Biochemist: The target is the gliding motility lipoprotein GldH from Porphyromonas sp.: MTFLSACQFLGSSATSWTMIEVDAQTFAQGKKISELILVEQGHRSYKIDLLVLHNNDTEQMSAKLDLAVESIQGKEIYHTTVPIVFAEKPGLWQKFGLVSHEVNVRLANPIYIDNPGLYRFSFAQSKAKGIQGITLIGFKLQE

The starting nanobody, numbered sequentially along its chain, is: QVQLQESGGGLVQAGGSLRLSCAASGNTSGINIMGWYRQAPGKEREFVAAITRNGRTAYADSVKGRFTISRDNAKNTVYLQMNSLKPEDTAVYYCASSFNDYWGQGTQVTVSS

Predicted starting complex, target first:
């Protein structure tokens, strides 16, 4: 799968992949990143697929990402903590010469969106527990 | 900075039509989504319609089938064709490109019985 090509085709629709480039250092310190997307159909629940890229600076076996979704007026409609499980053994990635590593997650809880419109998806790590090396977060809503 | 300018509002009889325009100016190269929200007196601002740069659209349930959003990317302009207008469509209509930084001034639409 070529997620760089997917980024080029995304028109900010919720049912296509949305890719957010992440500054690994500030994100590790708890900086929130956000993207505004258009949800075309309301009155339904969407499954959420998440894609996380990280580099070799990641030394932990897992991380937790906070995801919040807000309406355009700033009302939070969804909040969850997403566990991310990386490779079993840090450092194995350097042995094979890989510099970017992909983790895919289907969130356990779908999001109910009552109205079509613009929604802001925000991701953050805990300031105390943020990990280094996360360089991209992608997400997609699926019926 | 991006500036949004709405036009095309006015007074119209129920059943009539209006066409709103929203022109974006300034540093517009990053605008992917443009849309319309409206606010009636005493109510919260609500979504009306939006369109992406590649032409995907969404509409509030209350306007589906009556309103059509379109976009001219070369002019950075979005249009809202409003047909079969009802008194409940009376509101100030705002153009938006994001919810934080890119709101227009609004244009009044009044639909009389």
């Amino acid at each position: 799968m070529t997620f760089l090509s997917a980024c080029q085709f995304l028109g900010s629709s919720a049912t296509s992949w949305t890719m957010i480039e992440v500054d690994a250092q500030t994100f590790a310190q708890g900086k929130k990143i956000s993207e505004l997307i258009l949800v075309e159909q309301g009155h339904r629940s969407y499954k959420i697929d998440l894609l996380v890229l990280h580099n070799n600076d990641t030394e932990q076996m897992s991380a937790k990402l906070d995801l919040a979704v807000e309406s355009i007026q700033g009302k939070e409609i969804y909040h969850t903590t997403v566990p991310i499980v990386f490779a079993e053994k840090p450092g194995l990635w350097q042995k094979f010469g890989l510099v970017s590593h992909e983790v895919n997650v289907r969130l356990a809880n779908p999001i109910y969106i009552d109205n079509p419109g613009l929604y802001r998806f925000s991701f953050a790590q805990s300031k105390a527990k943020g990990i280094q090396g996360i360089t991209l977060i992608g997400f997609k809503l699926q019926e | 900075q991006v500036q949004l300018q709405e036009s095309g509002g006015g007074l119209v009889q129920a059943g009539g039509s209006l066409r709103l325009s929203c022109a974006a100016s300034g540093n517009t190269s990053g605008i992917n989504i443009m849309g319309w929200y409206r606010q009636a007196p005493g109510k919260e601002r609500e979504f009306v319609a939006a369109i992406t740069r590649n032409g995907r659209t969404a509409y509030a349930d209350s306007v589906k089938g009556r309103f059509t959003i379109s976009r001219d990317n070369a002019k950075n302009t979005v249009y809202l064709q409003m047909n079969s207008l009802k008194p409940e469509d009376t509101a100030v209509y705002y153009c938006a490109s994001s919810f934080n930084d890119y709101w227009g001034q609004g244009t009044q639409v009044t639909v009389s019985s």

Structural biologist: All structures and effects on binding here are computed, so they are plausible estimates rather than measurements.

Biochemist: In the first trial, does mutating the binder's Asn100 to Gly hurt binding?

Structural biologist: No, predicted binding is essentially unchanged. Neither residue makes a steady contact with the target from this CDR3 position, so there seems little to lose by removing the side chain. Asn100 stays.

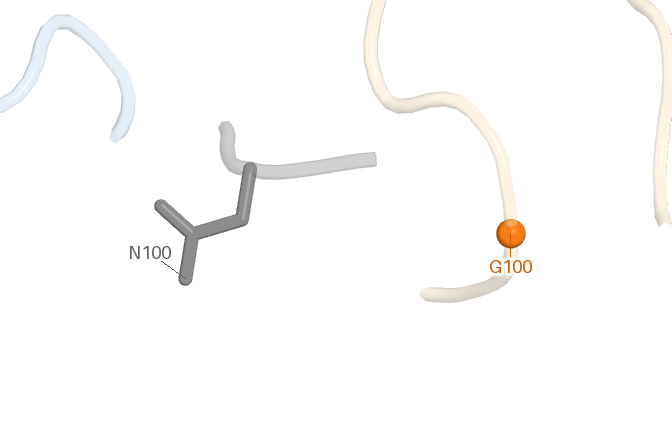
Asn100 to Gly, with the old binder laid onto the new pose, old in gray and new in orange; target residues would be blue, but none is close enough to draw. These views use one predicted model apiece and draw its polar contacts as dashes; the discussion ignores those that don't recur across predictions.

Biochemist: Does Thr57 to Ile, in CDR2, strengthen or weaken the complex?

Structural biologist: It is predicted to strengthen it. Threonine and isoleucine both only graze the target's Glu40, so the contacts don't explain the gain. Ile57 becomes part of the best design so far.

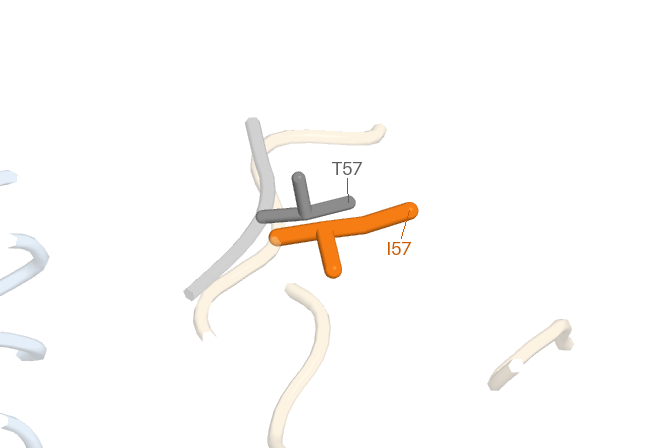
Thr57 to Ile, with no target residue close enough to draw.

Biochemist: Is complex formation favoured or disfavoured by Arg56 to Tyr, next door in CDR2?

Structural biologist: Strongly disfavoured, in the prediction. Arg56 lies against the target's Glu40 and forms a salt bridge, which uncharged tyrosine cannot make. That loss may contribute, but the variant has no reliable pose, so its contacts are unknown. Arg56 stays.

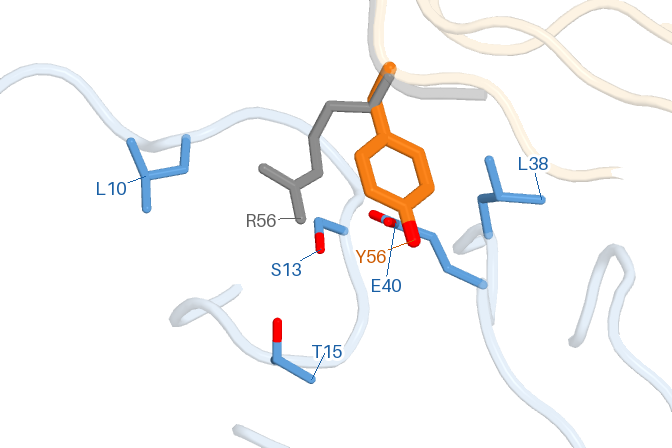
Arg56 to Tyr, laid onto the earlier design's pose, with target Leu10, Ser13, Thr15, Leu38 and Glu40.

Biochemist: Does Asn32 to Met, in CDR1, make the association less stable?

Structural biologist: No, computed stability is about the same. Asparagine has no lasting contact, and the longer methionine merely brushes the target's Leu10 and Ser12, apparently too lightly to matter. The mutation is dropped.

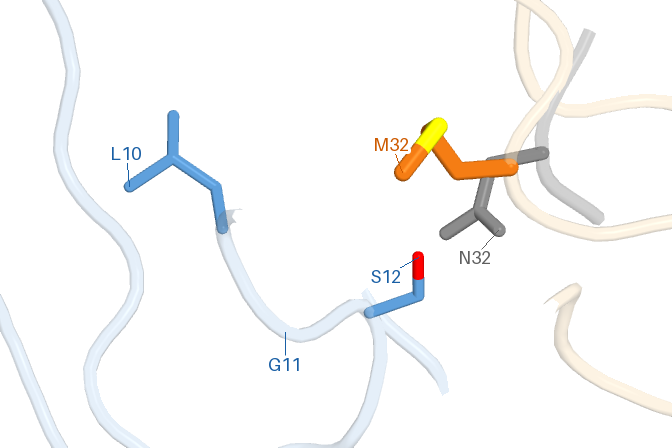
Asn32 to Met, with target Leu10, Gly11 and Ser12.

Biochemist: Is Ser98 to Asp, in CDR3, deleterious to binding?

Structural biologist: No, it is predicted to be neutral. Serine just reaches the target's Leu36. Aspartate rests against it more fully but brings a negative charge near the target's Glu35, so packing and repulsion may cancel. Ser98 remains.

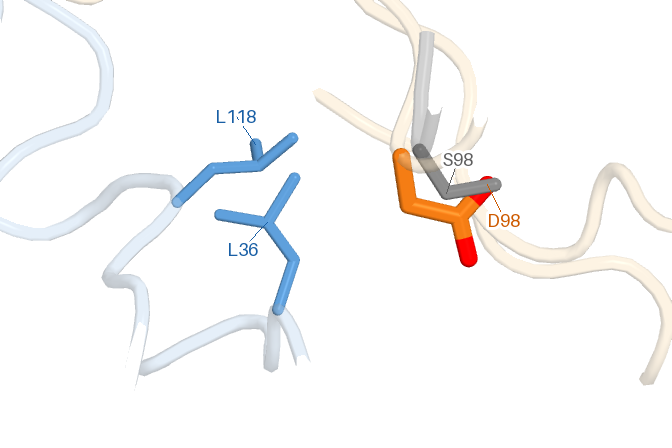
Ser98 to Asp, with target Leu36 and Leu118.

Biochemist: Will Ile33 to Thr, in CDR1, let the binder engage the target more strongly?

Structural biologist: No, far less strongly, as modelled. Isoleucine nestles against the target's Ile37, Leu38 and Leu118, while threonine keeps only Leu118. A smaller, polar side chain probably covers this hydrophobic patch poorly. Ile33 stays.

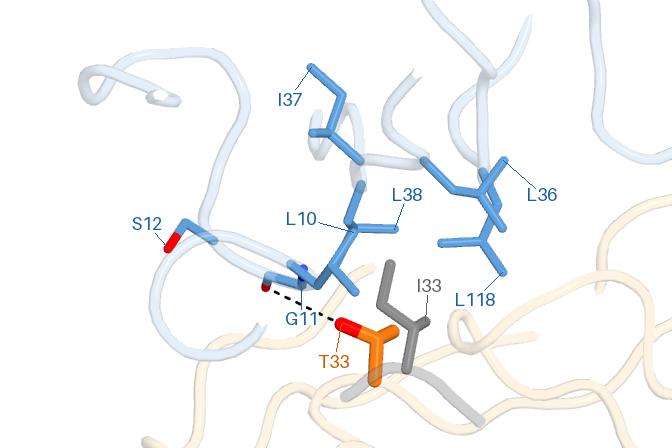
Ile33 to Thr, with target residues including Leu36, Ile37, Leu38 and Leu118.

Biochemist: Does Thr52 to Arg, in CDR2, hurt binding?

Structural biologist: Yes, it hurts predicted binding. Both residues sit against the target's Leu38, and arginine adds a hydrogen bond to that residue's backbone and a salt bridge with the target's Glu40. Those contacts don't explain the loss; perhaps confining a long, charged side chain costs more than they return. Thr52 is kept.

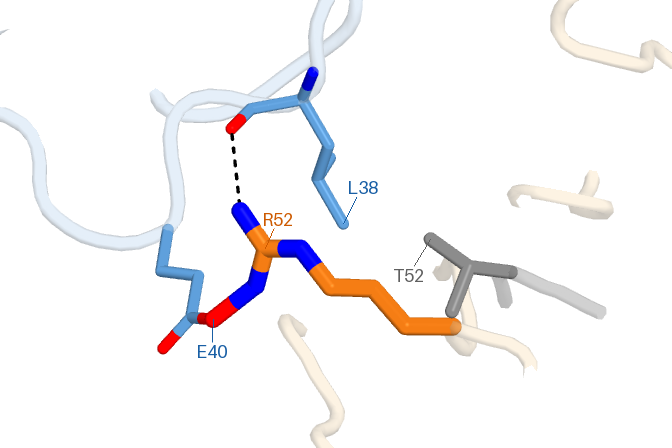
Thr52 to Arg, with target Leu38 and Glu40.

Biochemist: Does Phe99 to Val, in CDR3, strengthen or weaken the complex?

Structural biologist: It strengthens the modelled complex. Neither side chain touches the target consistently, so any benefit of the smaller one is presumably indirect, perhaps through the loop's shape. Val99 joins Ile57 in the best design so far.

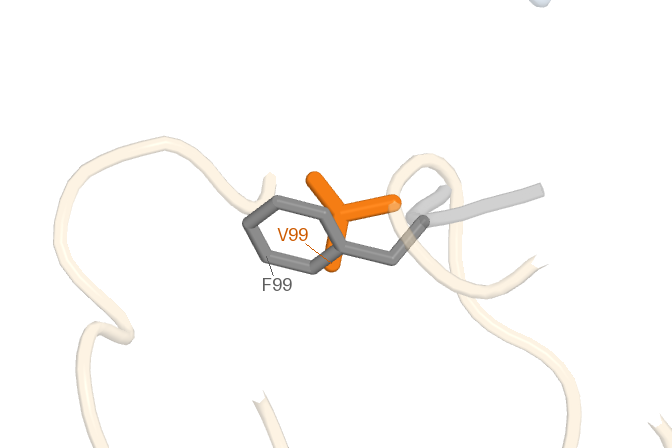
Phe99 to Val, with no target residue near enough to show.

Biochemist: Is complex formation favoured or disfavoured by changing the binder's Arg56 to Leu?

Structural biologist: It is predicted to be disfavoured. Leucine lies against the target's Ser13 and Glu40, but arginine's salt bridge is gone. Together with the tyrosine trial, this suggests that the positive charge matters and packing alone cannot replace it. Arg56 stays.

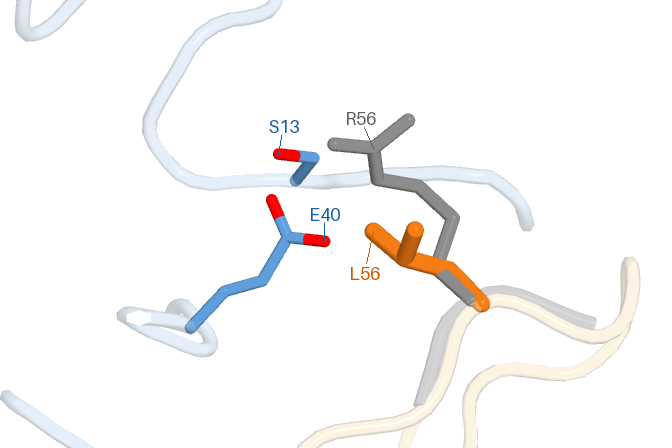
Arg56 to Leu, with the old binder laid onto the new pose, beside target Ser13 and Glu40.

Biochemist: Does Ala96 to Val, at the start of CDR3, make the association less stable?

Structural biologist: No, it is expected to become more stable. Alanine lightly touches the target's Ile72, whereas valine lightly touches its Leu118. A little more hydrophobic bulk may suit this nonpolar surface, though such faint contacts are thin evidence. Val96 is carried forward.

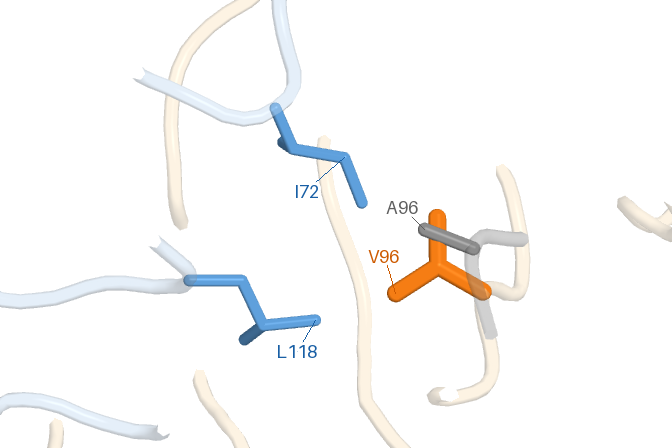
Ala96 to Val, with target Ile72 and Leu118.

Biochemist: Is Ser97 to Met, also in CDR3, deleterious to binding?

Structural biologist: No, the computed effect is neutral. Serine's faint contact with the target's Leu36 disappears, and methionine finds no steady partner. Elsewhere, the binder's Asp101 gains a salt bridge with the target's Arg120, while the binder's Asp61 loses its hydrogen bond to the target's His43, possibly an even trade. Ser97 remains.

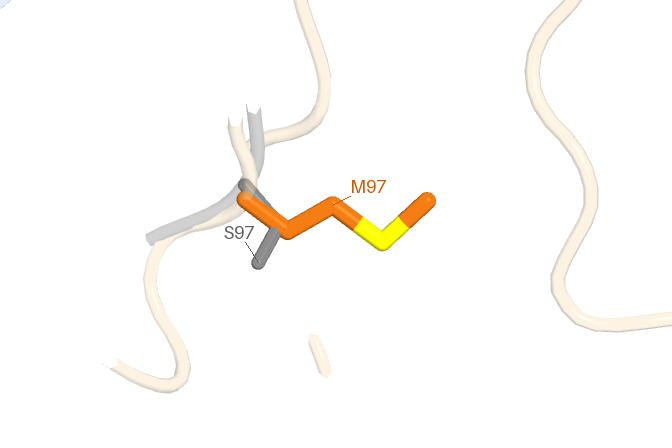
Ser97 to Met, with no target residue close enough to draw.

Biochemist: Will Ile57 to Asp, back in CDR2, let the binder engage the target more strongly?

Structural biologist: No, it is predicted to engage about as strongly as the best design so far. Isoleucine grazes the target's Glu40, and aspartate grazes both that and Leu38. Since such different side chains fare alike, hydrophobicity is unlikely to explain the earlier gain over threonine. Ile57 is kept.

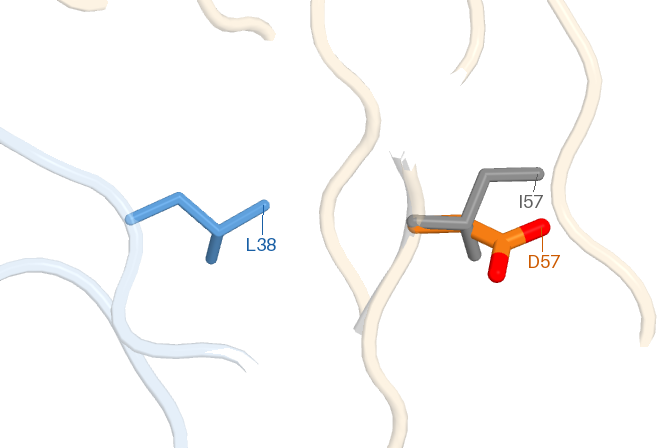
Ile57 to Asp, with target Leu38.

Biochemist: Does Ala58 to Leu, in CDR2, hurt binding?

Structural biologist: Yes, predicted binding suffers badly. Alanine fits against the target's Leu38 and Glu40, and leucine reaches its Pro116 too. However, the binder's Phe47 loses contact with Pro116, and its Ala50 and Thr52 come away from Leu38.

The binder's Tyr37 and Ser98 gain packing against the target's Leu118 and Leu36 respectively, and the binder's Asn100 gains a backbone hydrogen bond to the target's Arg120, but these don't compensate. The extra bulk probably shifts a closely fitted interface. Ala58 stays.

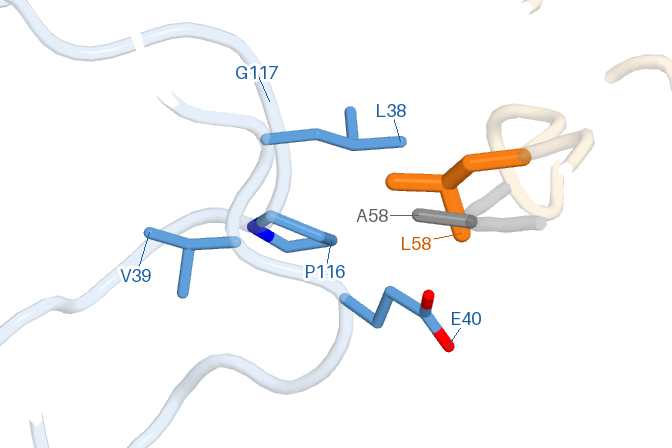
Ala58 to Leu, with target Leu38, Val39, Glu40, Pro116 and Gly117.

Biochemist: Does the binder's Tyr59 to Phe mutation strengthen or weaken the complex?

Structural biologist: Neither, according to the prediction. Both rings only skim the target's Pro116 from CDR2, so the hydroxyl appears to contribute little. Tyr59 remains.

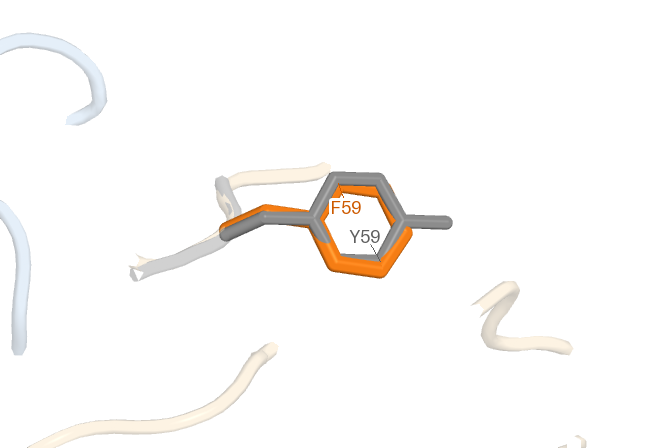
Tyr59 to Phe, with no target residue near enough to show.

Biochemist: Is complex formation favoured or disfavoured by Asn100 to Ser, in CDR3?

Structural biologist: Neither; modelled formation is essentially unaffected. In the best design so far, Asn100 brushes the target's Arg120. Serine has no steady contact, and the binder's Asp101 forms a salt bridge with Arg120, without a net gain. Asn100 stays.

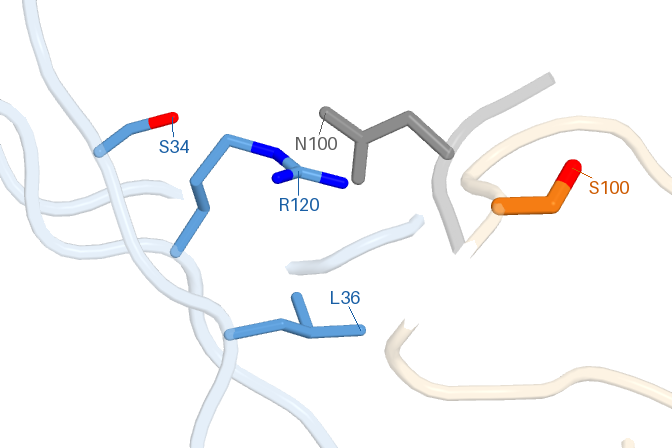
Asn100 to Ser, with target Ser34, Leu36 and Arg120.

Biochemist: Does changing the binder's Val96 to Tyr make the association less stable?

Structural biologist: Yes, the predicted association is less stable. Where valine only grazes Leu118 on the target, tyrosine presses against Leu36, Ile72 and Leu118, and the salt bridge between binder Asp101 and target Arg120 appears again. But the binder's Ile33 and Arg56 lose their packing against the target's Leu38 and Glu40 respectively. The large ring may gain local contact at the expense of more valuable ones. Val96 is kept.

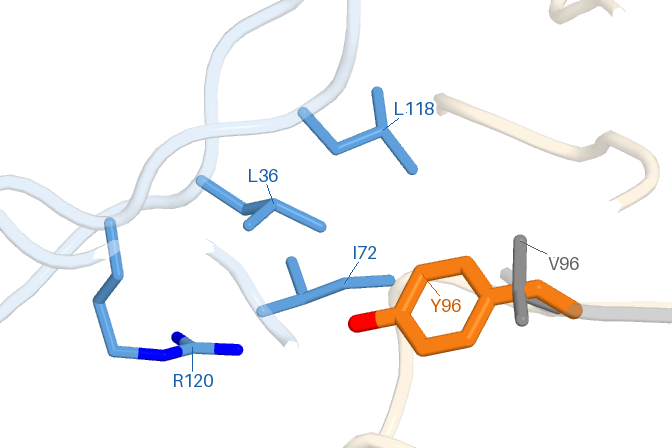
Val96 to Tyr, with target Leu36, Ile72, Leu118 and Arg120.

Biochemist: Which design is best overall?

Structural biologist: The one combining Thr57 to Ile, Ala96 to Val and Phe99 to Val. It is predicted to bind far better than the starting nanobody, with a confidently modelled interface. Its sequence is: QVQLQESGGGLVQAGGSLRLSCAASGNTSGINIMGWYRQAPGKEREFVAAITRNGRIAYADSVKGRFTISRDNAKNTVYLQMNSLKPEDTAVYYCVSSVNDYWGQGTQVTVSS

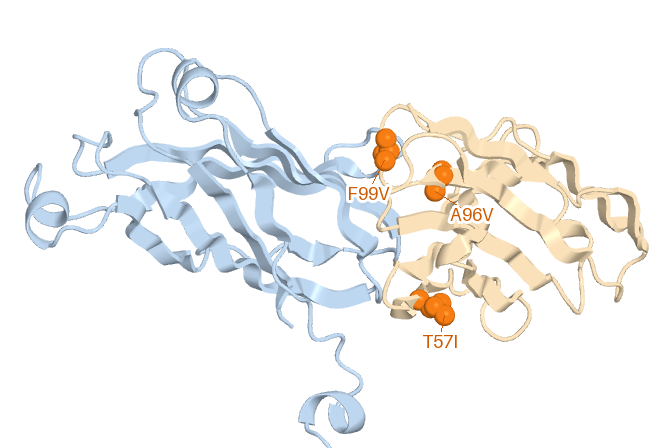
The whole final complex, with the target pale blue, the binder pale orange and the side chains that differ from the start as orange spheres.

Biochemist: What does this target want from a binder?

Structural biologist: The predictions favour close hydrophobic packing on the target's strands around Ile37, Leu38 and Leu118, with a positive charge for Glu40 in the adjoining loop. On the binder, that means a hydrophobic side chain like isoleucine at 33, arginine at 56 and a small residue at 58, with Ala50 and Thr52 lying against the target's Leu38. Valine does better than alanine or tyrosine at 96. Ile57 and Val99 help for reasons the contacts don't reveal.

The binder's framework also contributes, though no trial tests it. Tyr37 and Trp103 meet the target's Ile72, and Phe47 covers its Pro116 and Gly117. Hydrogen bonds link binder Tyr37 to the backbone of target Leu118, the backbone of binder Arg45 to target Gln73, and binder Asp61 to target His43.

The predictions disfavour a small polar residue at binder position 33, losing the charge at 56, arginine at 52, and bulky replacements at 58 or 96. Above all, they favour preserving the fit around the target's Leu38 and Glu40 over adding contacts that disturb it.